# Mutating a minibinder against Flavobacterium peptidase M23

The target was peptidase M23 from Flavobacterium.

Target sequence: MKLLLITIIALLSTLATNAQYSSAQRQMNAAVQMTRQQNLMYMQIQQQQLILQHNRNNTQTAEIKLSKEQRKTKKLEQKIIQLTEEKANLEITKNNLKTSDDNKLAKNITKTEEKITKAKTKLETSETKIKTYEAEIEKLRVDREALTKKQEEEKELKKEEKELKIKQKEAKKESKKN

Starting binder sequence: SRKIIREFIKLAEKANGDDEPNPAVIRLRRLLRDGNDDDEEVADTMIEAIENVKDPEVAQEMRRLLLEFLQEADA

The predicted pose of the binder on its target:
């Protein structure tokens, strides 16, 4: 934002220093400068619209990423519940048997514990991604609001300038009559 | 679901034209060929493909297909 403003100020300063001395040359330079100012305004409007379009696309993509990750967390939570019940059933079976099958059953309990740990790790990673996507969506919203507010302020300034020019024209007309 | 993925790939390749192939689309083709039923990995690859598309209208249609894929995966 600050770099864009500095660039625009530098361009306007450069245009102002190219004025010429002859009366005919001055009128032609003023017309060229007015055309350049109009072109700069159109370029700024187009750039603002491209920024808003990119912001909308990025917001929509981030919202899909968030929705997908929320679905993933729900599935992981359900998987952890299922695996915890499976482990509990295996532990009940082990306590009831007290047999030579302890090695196989202990191996299955350990496998189930490993699956629970992996699922909990994936859940933590997914929850971190959710926070990242939420922050990105909020930043995009703030950026969008800031640009819209800037556009409204520029509109109001332009309206005030137009009203001032009309009043100056009317005052000049009245002065000439008298 | 495979139908949605094929339509997605077709759209992405049409938009890419003669440009260098999208690596995410190549990976998505590999996932489809290998019969990968990890919907999460497929969806992640589809998202990556969308992020590499320059045309906003194509990106919008690709997002629509991804939403259809996610809805079918939830069924």
């Amino acid at each position: 934002m600050k770099l864009l403003l500095i660039t625009i100020i530098a361009l306007l300063s450069t245009l102002a220093t190219n004025a010429q001395y002859s009366s005919a040359q001055r009128q032609m330079n003023a017309a060229v400068q007015m055309t350049r100012q109009q072109n700069l305004m159109y370029m700024q409007i187009q750039q603002q619209q491209l920024i808003l379009q990119h912001n909308r696309n990025n917001t929509q993509t981030a919202e899909i990423k968030l929705s997908k990750e929320q679905r993933k967390t729900k599935k992981l939570e359900q998987k952890i519940i299922q695996l915890t019940e499976e482990k509990a059933n295996l532990e009940i079976t082990k306590n009831n048997l007290k047999t030579s099958d302890d090695n196989k059953l202990a191996k299955n309990i350990t496998k189930t514990e490993e699956k629970i740990t992996k699922a909990k790790t994936k859940l933590e990673t997914s929850e971190t991604k959710i926070k990242t996507y939420e922050a990105e969506i909020e930043k995009l919203r703030v950026d969008r609001e800031a640009l819209t507010k800037k556009q409204e302020e520029e509109k109001e300034l332009k309206k005030e300038e137009k009203e001032l020019k009309i009043k100056q024209k009317e005052a000049k007309k009245e002065s000439k009559k008298n | 679901s495979r139908k949605i993925i094929r339509e997605f790939i077709k759209l992405a390749e049409k938009a890419n034209g003669d440009d260098e192939p999208n690596p995410a689309v190549i990976r998505l083709r590999r996932l489809l060929r290998d019969g990968n039923d990890d919907d999460e990995e497929v969806a992640d690859t589809m998202i990556e493909a969308i992020e590499n598309v320059k045309d906003p209208e194509v990106a919008q249609e690709m997002r629509r297909l991804l939403l259809e894929f996610l809805q079918e995966a939830d069924a």

All structures and binding outcomes here were computed, and none is an experimental finding.

Trial 1. Lys54 to Gly, in a binder loop, had a neutral influence on predicted binding. Neither residue made steady contact with the target, so the interface probably had little to lose. The starting design remained the parent.

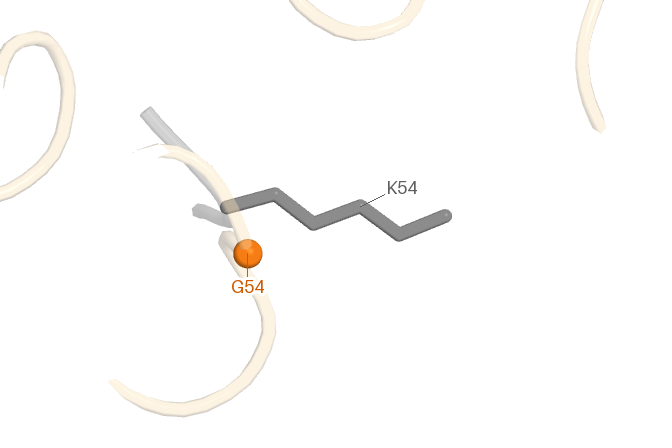
Lys54 to Gly, with no target residue near enough to draw; close-ups show old side chains gray, new ones orange and target residues blue. Dashes in these pictures mark polar contacts in a single prediction; only those that persist from model to model count as bonds in the text.

Trial 2. Leu66 to Ala, Gln71 to Asp and Asp74 to Lys, all in binder helix 4, were together classed as reducing predicted affinity. Leu66 had packed against target Ile64, Gln71 had grazed target Arg71, and Asp74 had formed salt bridges with target Arg71 and Lys75. The variant could not be placed reliably and was dropped. Lost hydrophobic contact and charge repulsion were both plausible causes.

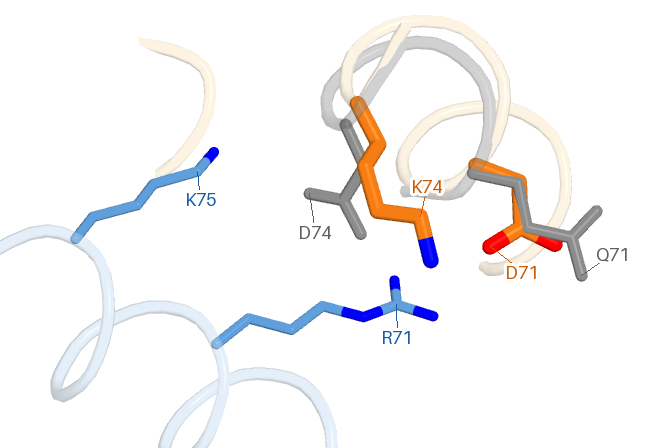
Asp74 to Lys and Gln71 to Asp, overlaid on the parent's pose, with target Arg71 and Lys75.

Trial 3. Introducing Glu40 to Asp into binder helix 3 increased predicted affinity. Glu40 had paired with target Lys72 but also lay near the like charge of target Glu69. The shorter Asp rested against target Lys68 and Lys72 and formed a salt bridge with target Arg71, probably keeping the attraction while easing the repulsion. This became the parent.

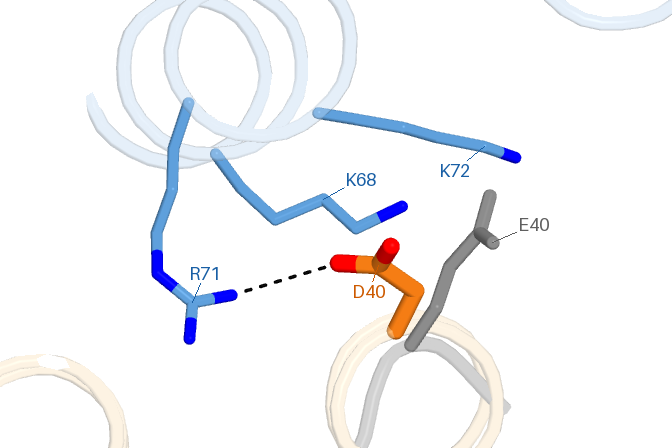
Glu40 to Asp, with target Lys68, Arg71 and Lys72.

Trial 4. Grafting Ala59 to His onto the parent's helix 4 loosened its modelled grip. Ala59 had only brushed target Asn57. His packed against it, but binder Arg63 lost its hydrogen bond to target Thr61, suggesting that the ring disturbed its neighbor. The mutation was not kept.

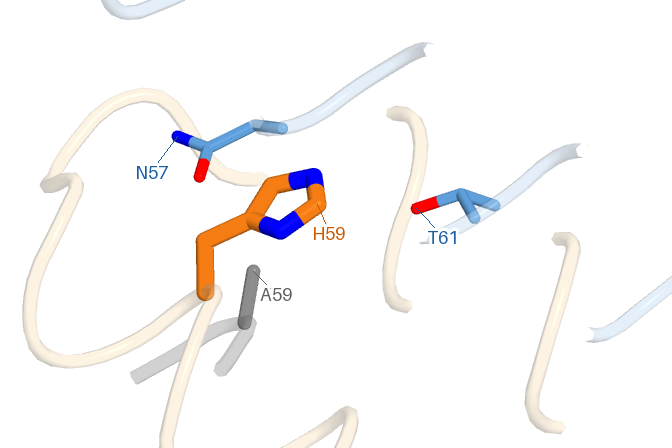
Ala59 to His, with target Asn57 and Thr61.

Trial 5. Asp40 to Gly, Pro56 to Met and Leu66 to Met together gave far worse predicted binding than the parent. Gly removed the carboxylate from the target's basic patch, while the methionines replaced helix 4 contacts with target Gln53 and Ile64. No dependable pose emerged, the blame could not be apportioned, and the parent stood.

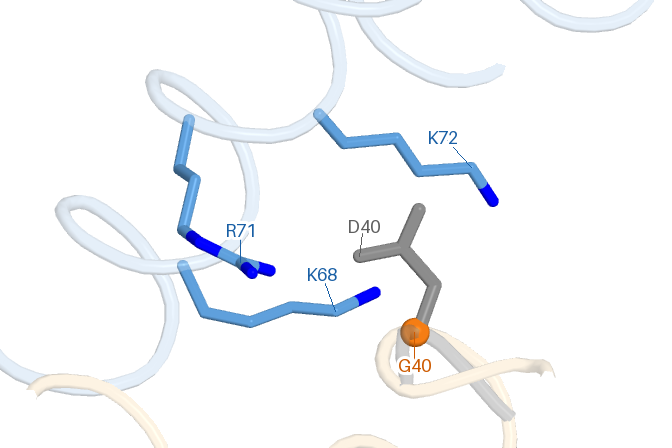
Asp40 to Gly, overlaid on the parent's pose, with target Lys68, Arg71 and Lys72.

Trial 6. Next came Pro56 to Val, which improved predicted binding. At this early position in helix 4, Pro had touched target Gln53, whereas Val reached both Gln53 and Asn57. The compact, branched side chain seemed to cover the target helix better. It joined Asp40 in the new parent.

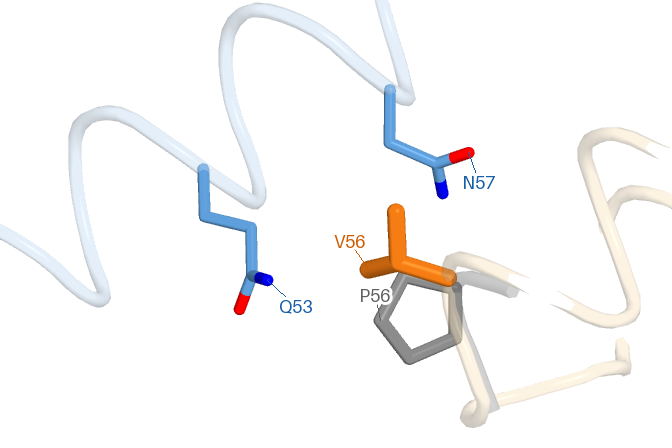
Pro56 to Val, with target Gln53 and Asn57.

Trial 7. Leu32 to Tyr, Val56 to Pro and Arg63 to Asn in combination strongly disfavored predicted binding. Position 32, in helix 2, stayed clear of the target, and Pro56 actually gained contacts with target Leu50 and His54. In helix 4, Arg63 had hydrogen-bonded to target Asn57, Gln60 and Thr61 and packed against target Ile64. Asn still bonded to Thr61 and reached the Asn57 backbone, but lost the Gln60 bond and the Ile64 contact. None was retained.

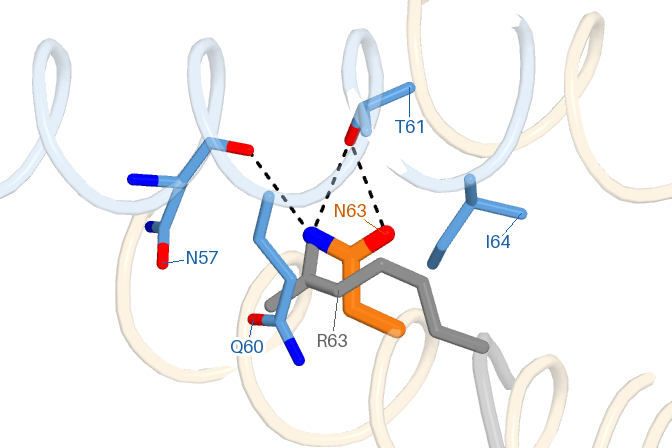
Arg63 to Asn, with target Asn57, Gln60, Thr61 and Ile64.

Trial 8. Arg63 to Asn alone was classed as sharply reducing predicted affinity. The Gln60 bond and Ile64 packing on the target disappeared again, and binder Asp40 lost its salt bridge to target Lys72. This mutation was therefore sufficient for a loss like the previous one, perhaps because the short amide could not replace arginine's reach in these surroundings. The parent kept Arg63.

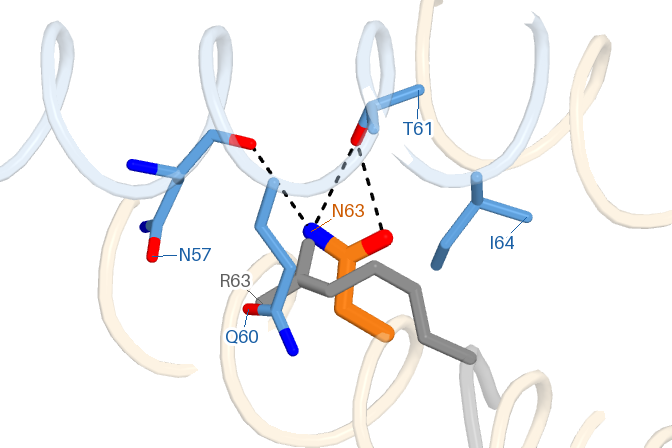
Arg63 to Asn as a single mutation, with target Asn57, Gln60, Thr61 and Ile64.

Trial 9. Introducing Val56 to Leu, Ala59 to Asn and Leu67 to Tyr greatly decreased predicted affinity. All three enlarged side chains on helix 4, where Val56 had met target Gln53 and Asn57, Ala59 had skimmed Asn57, and Leu67 had lain against target Ile64. Crowding was possible, but without a trustworthy pose the cause stayed uncertain. The set was discarded.

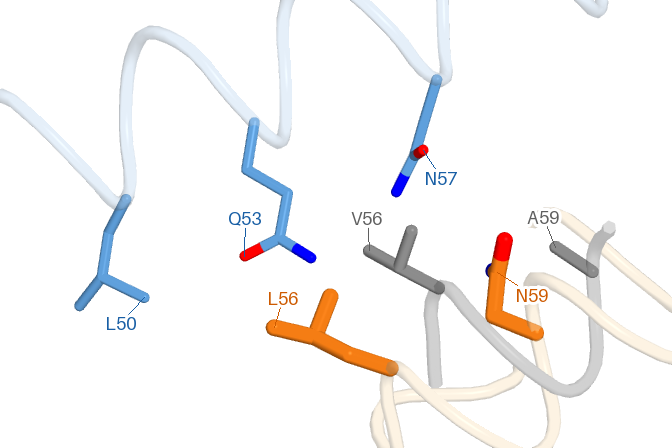
Val56 to Leu and Ala59 to Asn, with target Leu50, Gln53 and Asn57.

Trial 10. Grafting Ala59 to His onto the parent, which now carried Val56, greatly loosened its modelled grip. His again packed against target Asn57, and binder Arg63 again lost its bond to target Thr61. Binder Val56 also lost contact with Asn57, and binder Leu70 its backbone hydrogen bond to target Arg71. The ring apparently fitted poorly among these neighbors, and Ala59 stayed.

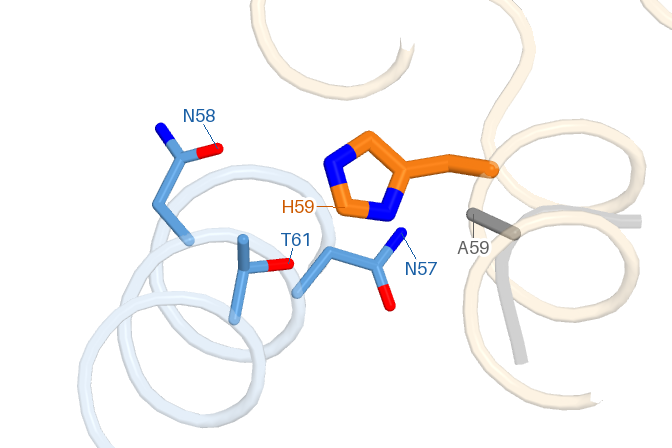
Ala59 to His, with target Asn57, Asn58 and Thr61.

Trial 11. Asp40 to Asn was far worse than the parent in predicted binding. In this parent, Asp40 formed salt bridges with target Lys68 and Lys72, while the variant had no convincing pose. Since Asn is nearly the same size but neutral, the charge was probably what mattered. Asp40 was retained.

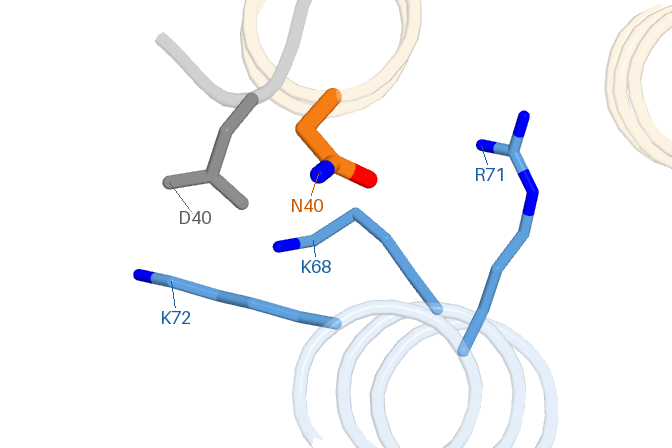
Asp40 to Asn, with target Lys68, Arg71 and Lys72.

Trial 12. Then came binder Gln60 to Pro, which worsened predicted binding. Neither residue touched the target steadily, yet binder Val56, Arg63 and Leu70 lost interactions with target Asn57, Thr61 and Arg71, respectively. Proline lacks a backbone amide hydrogen and may have distorted helix 4, which carried all three. It was rejected.

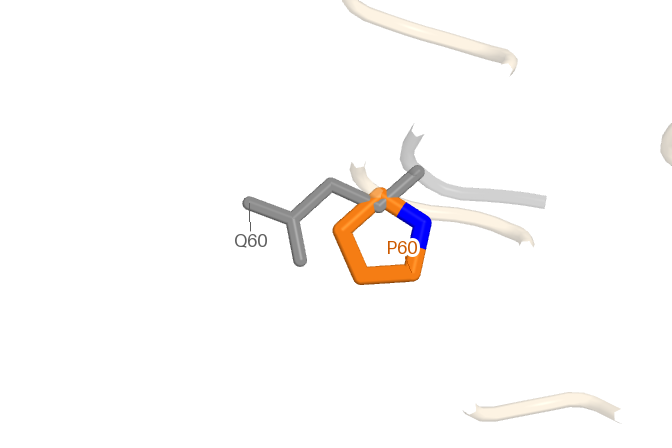
Binder Gln60 to Pro, with no target residue near enough to draw.

Trial 13. Asn36 to Lys, in a binder loop, had essentially no influence on predicted binding. Neither side chain engaged the target consistently, so the added charge was probably too remote to matter. The parent was unchanged.

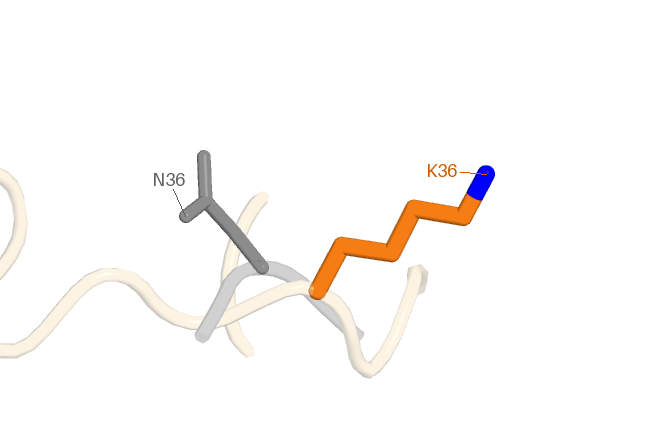
Asn36 to Lys, with no target residue near enough to draw.

Trial 14. Ile47 to Phe, Ala59 to His and Arg63 to Asn were together classed as enhancing predicted affinity. In helix 3, Ile47 had touched only target Lys65 in this parent, whereas Phe spread across target Ile64, Lys65 and Lys68. His59 packed against target Asn57 and Asn58 and now hydrogen-bonded to target Thr61. Asn63 bonded to Thr61 and the Asn57 backbone, and this time preserved the Ile64 contact. Binder Val56 gained target Leu50 and His54, although binder Glu51 lost its salt bridge to Lys65. His59 and Asn63 had each been harmful alone, so the mutations appeared to cooperate: perhaps shortening residue 63 made room for His, or Phe reseated the helices. Phe47 was never tested separately. All three entered the parent.

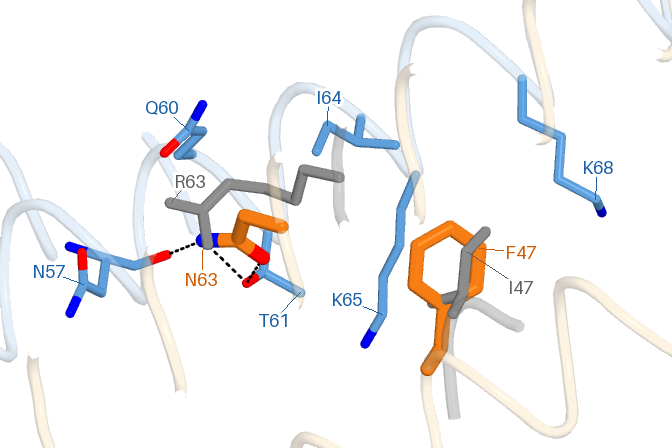
Arg63 to Asn and Ile47 to Phe, with target Asn57, Gln60, Thr61, Ile64, Lys65 and Lys68.

Trial 15. Introducing His59 to Asn greatly decreased predicted affinity. Asn still touched target Asn57 but lost the Asn58 contact and the Thr61 hydrogen bond, and binder Asn63 let go of the Asn57 backbone. Beside Phe47 and Asn63, the histidine ring evidently supported a network that the smaller amide could not, so His59 stayed.

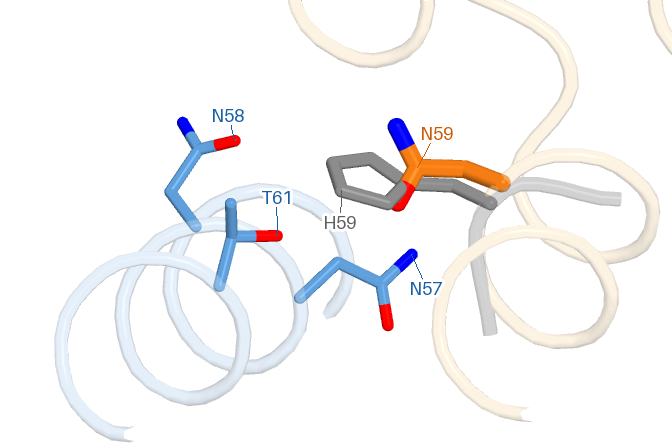
His59 to Asn, with target Asn57, Asn58 and Thr61.

The best design came from trial 14, carrying Glu40 to Asp, Ile47 to Phe, Pro56 to Val, Ala59 to His and Arg63 to Asn. Its interface was confidently modelled, and its predicted binding was far better than at the start.

Final binder sequence: SRKIIREFIKLAEKANGDDEPNPAVIRLRRLLRDGNDDDDEVADTMFEAIENVKDVEVHQEMNRLLLEFLQEADA

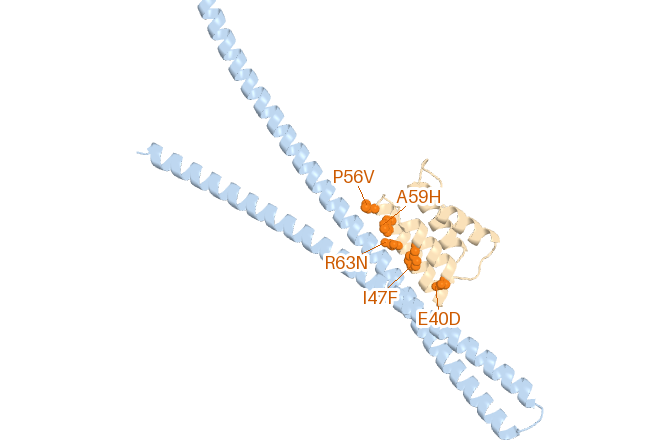
The final complex, with the target pale blue, the binder pale orange and side chains that differ from the start as orange spheres.

The predictions favored a binder that laid helices 3 and 4 along the target helix from Leu50 to Lys75. The target's basic end, at Lys68, Arg71, Lys72 and Lys75, suited carboxylates at binder positions 40, 44 and 74, with Asp preferred at 40. In the middle, binder Ala43, Phe47, Leu66, Leu67 and Leu70 supplied nonpolar cover for target Ile64 and the lysine stems of Lys65 and Lys68. At the other end, compact binder Val56 met target Leu50, Gln53 and His54, while binder His59 and Asn63 shared hydrogen bonding around target Asn57 and Thr61, an arrangement favored only as a set with Phe47. The predictions argued against neutralizing Asp40, putting proline at binder position 60, introducing His59 or Asn63 alone, or shrinking His59 to Asn once that set was in place.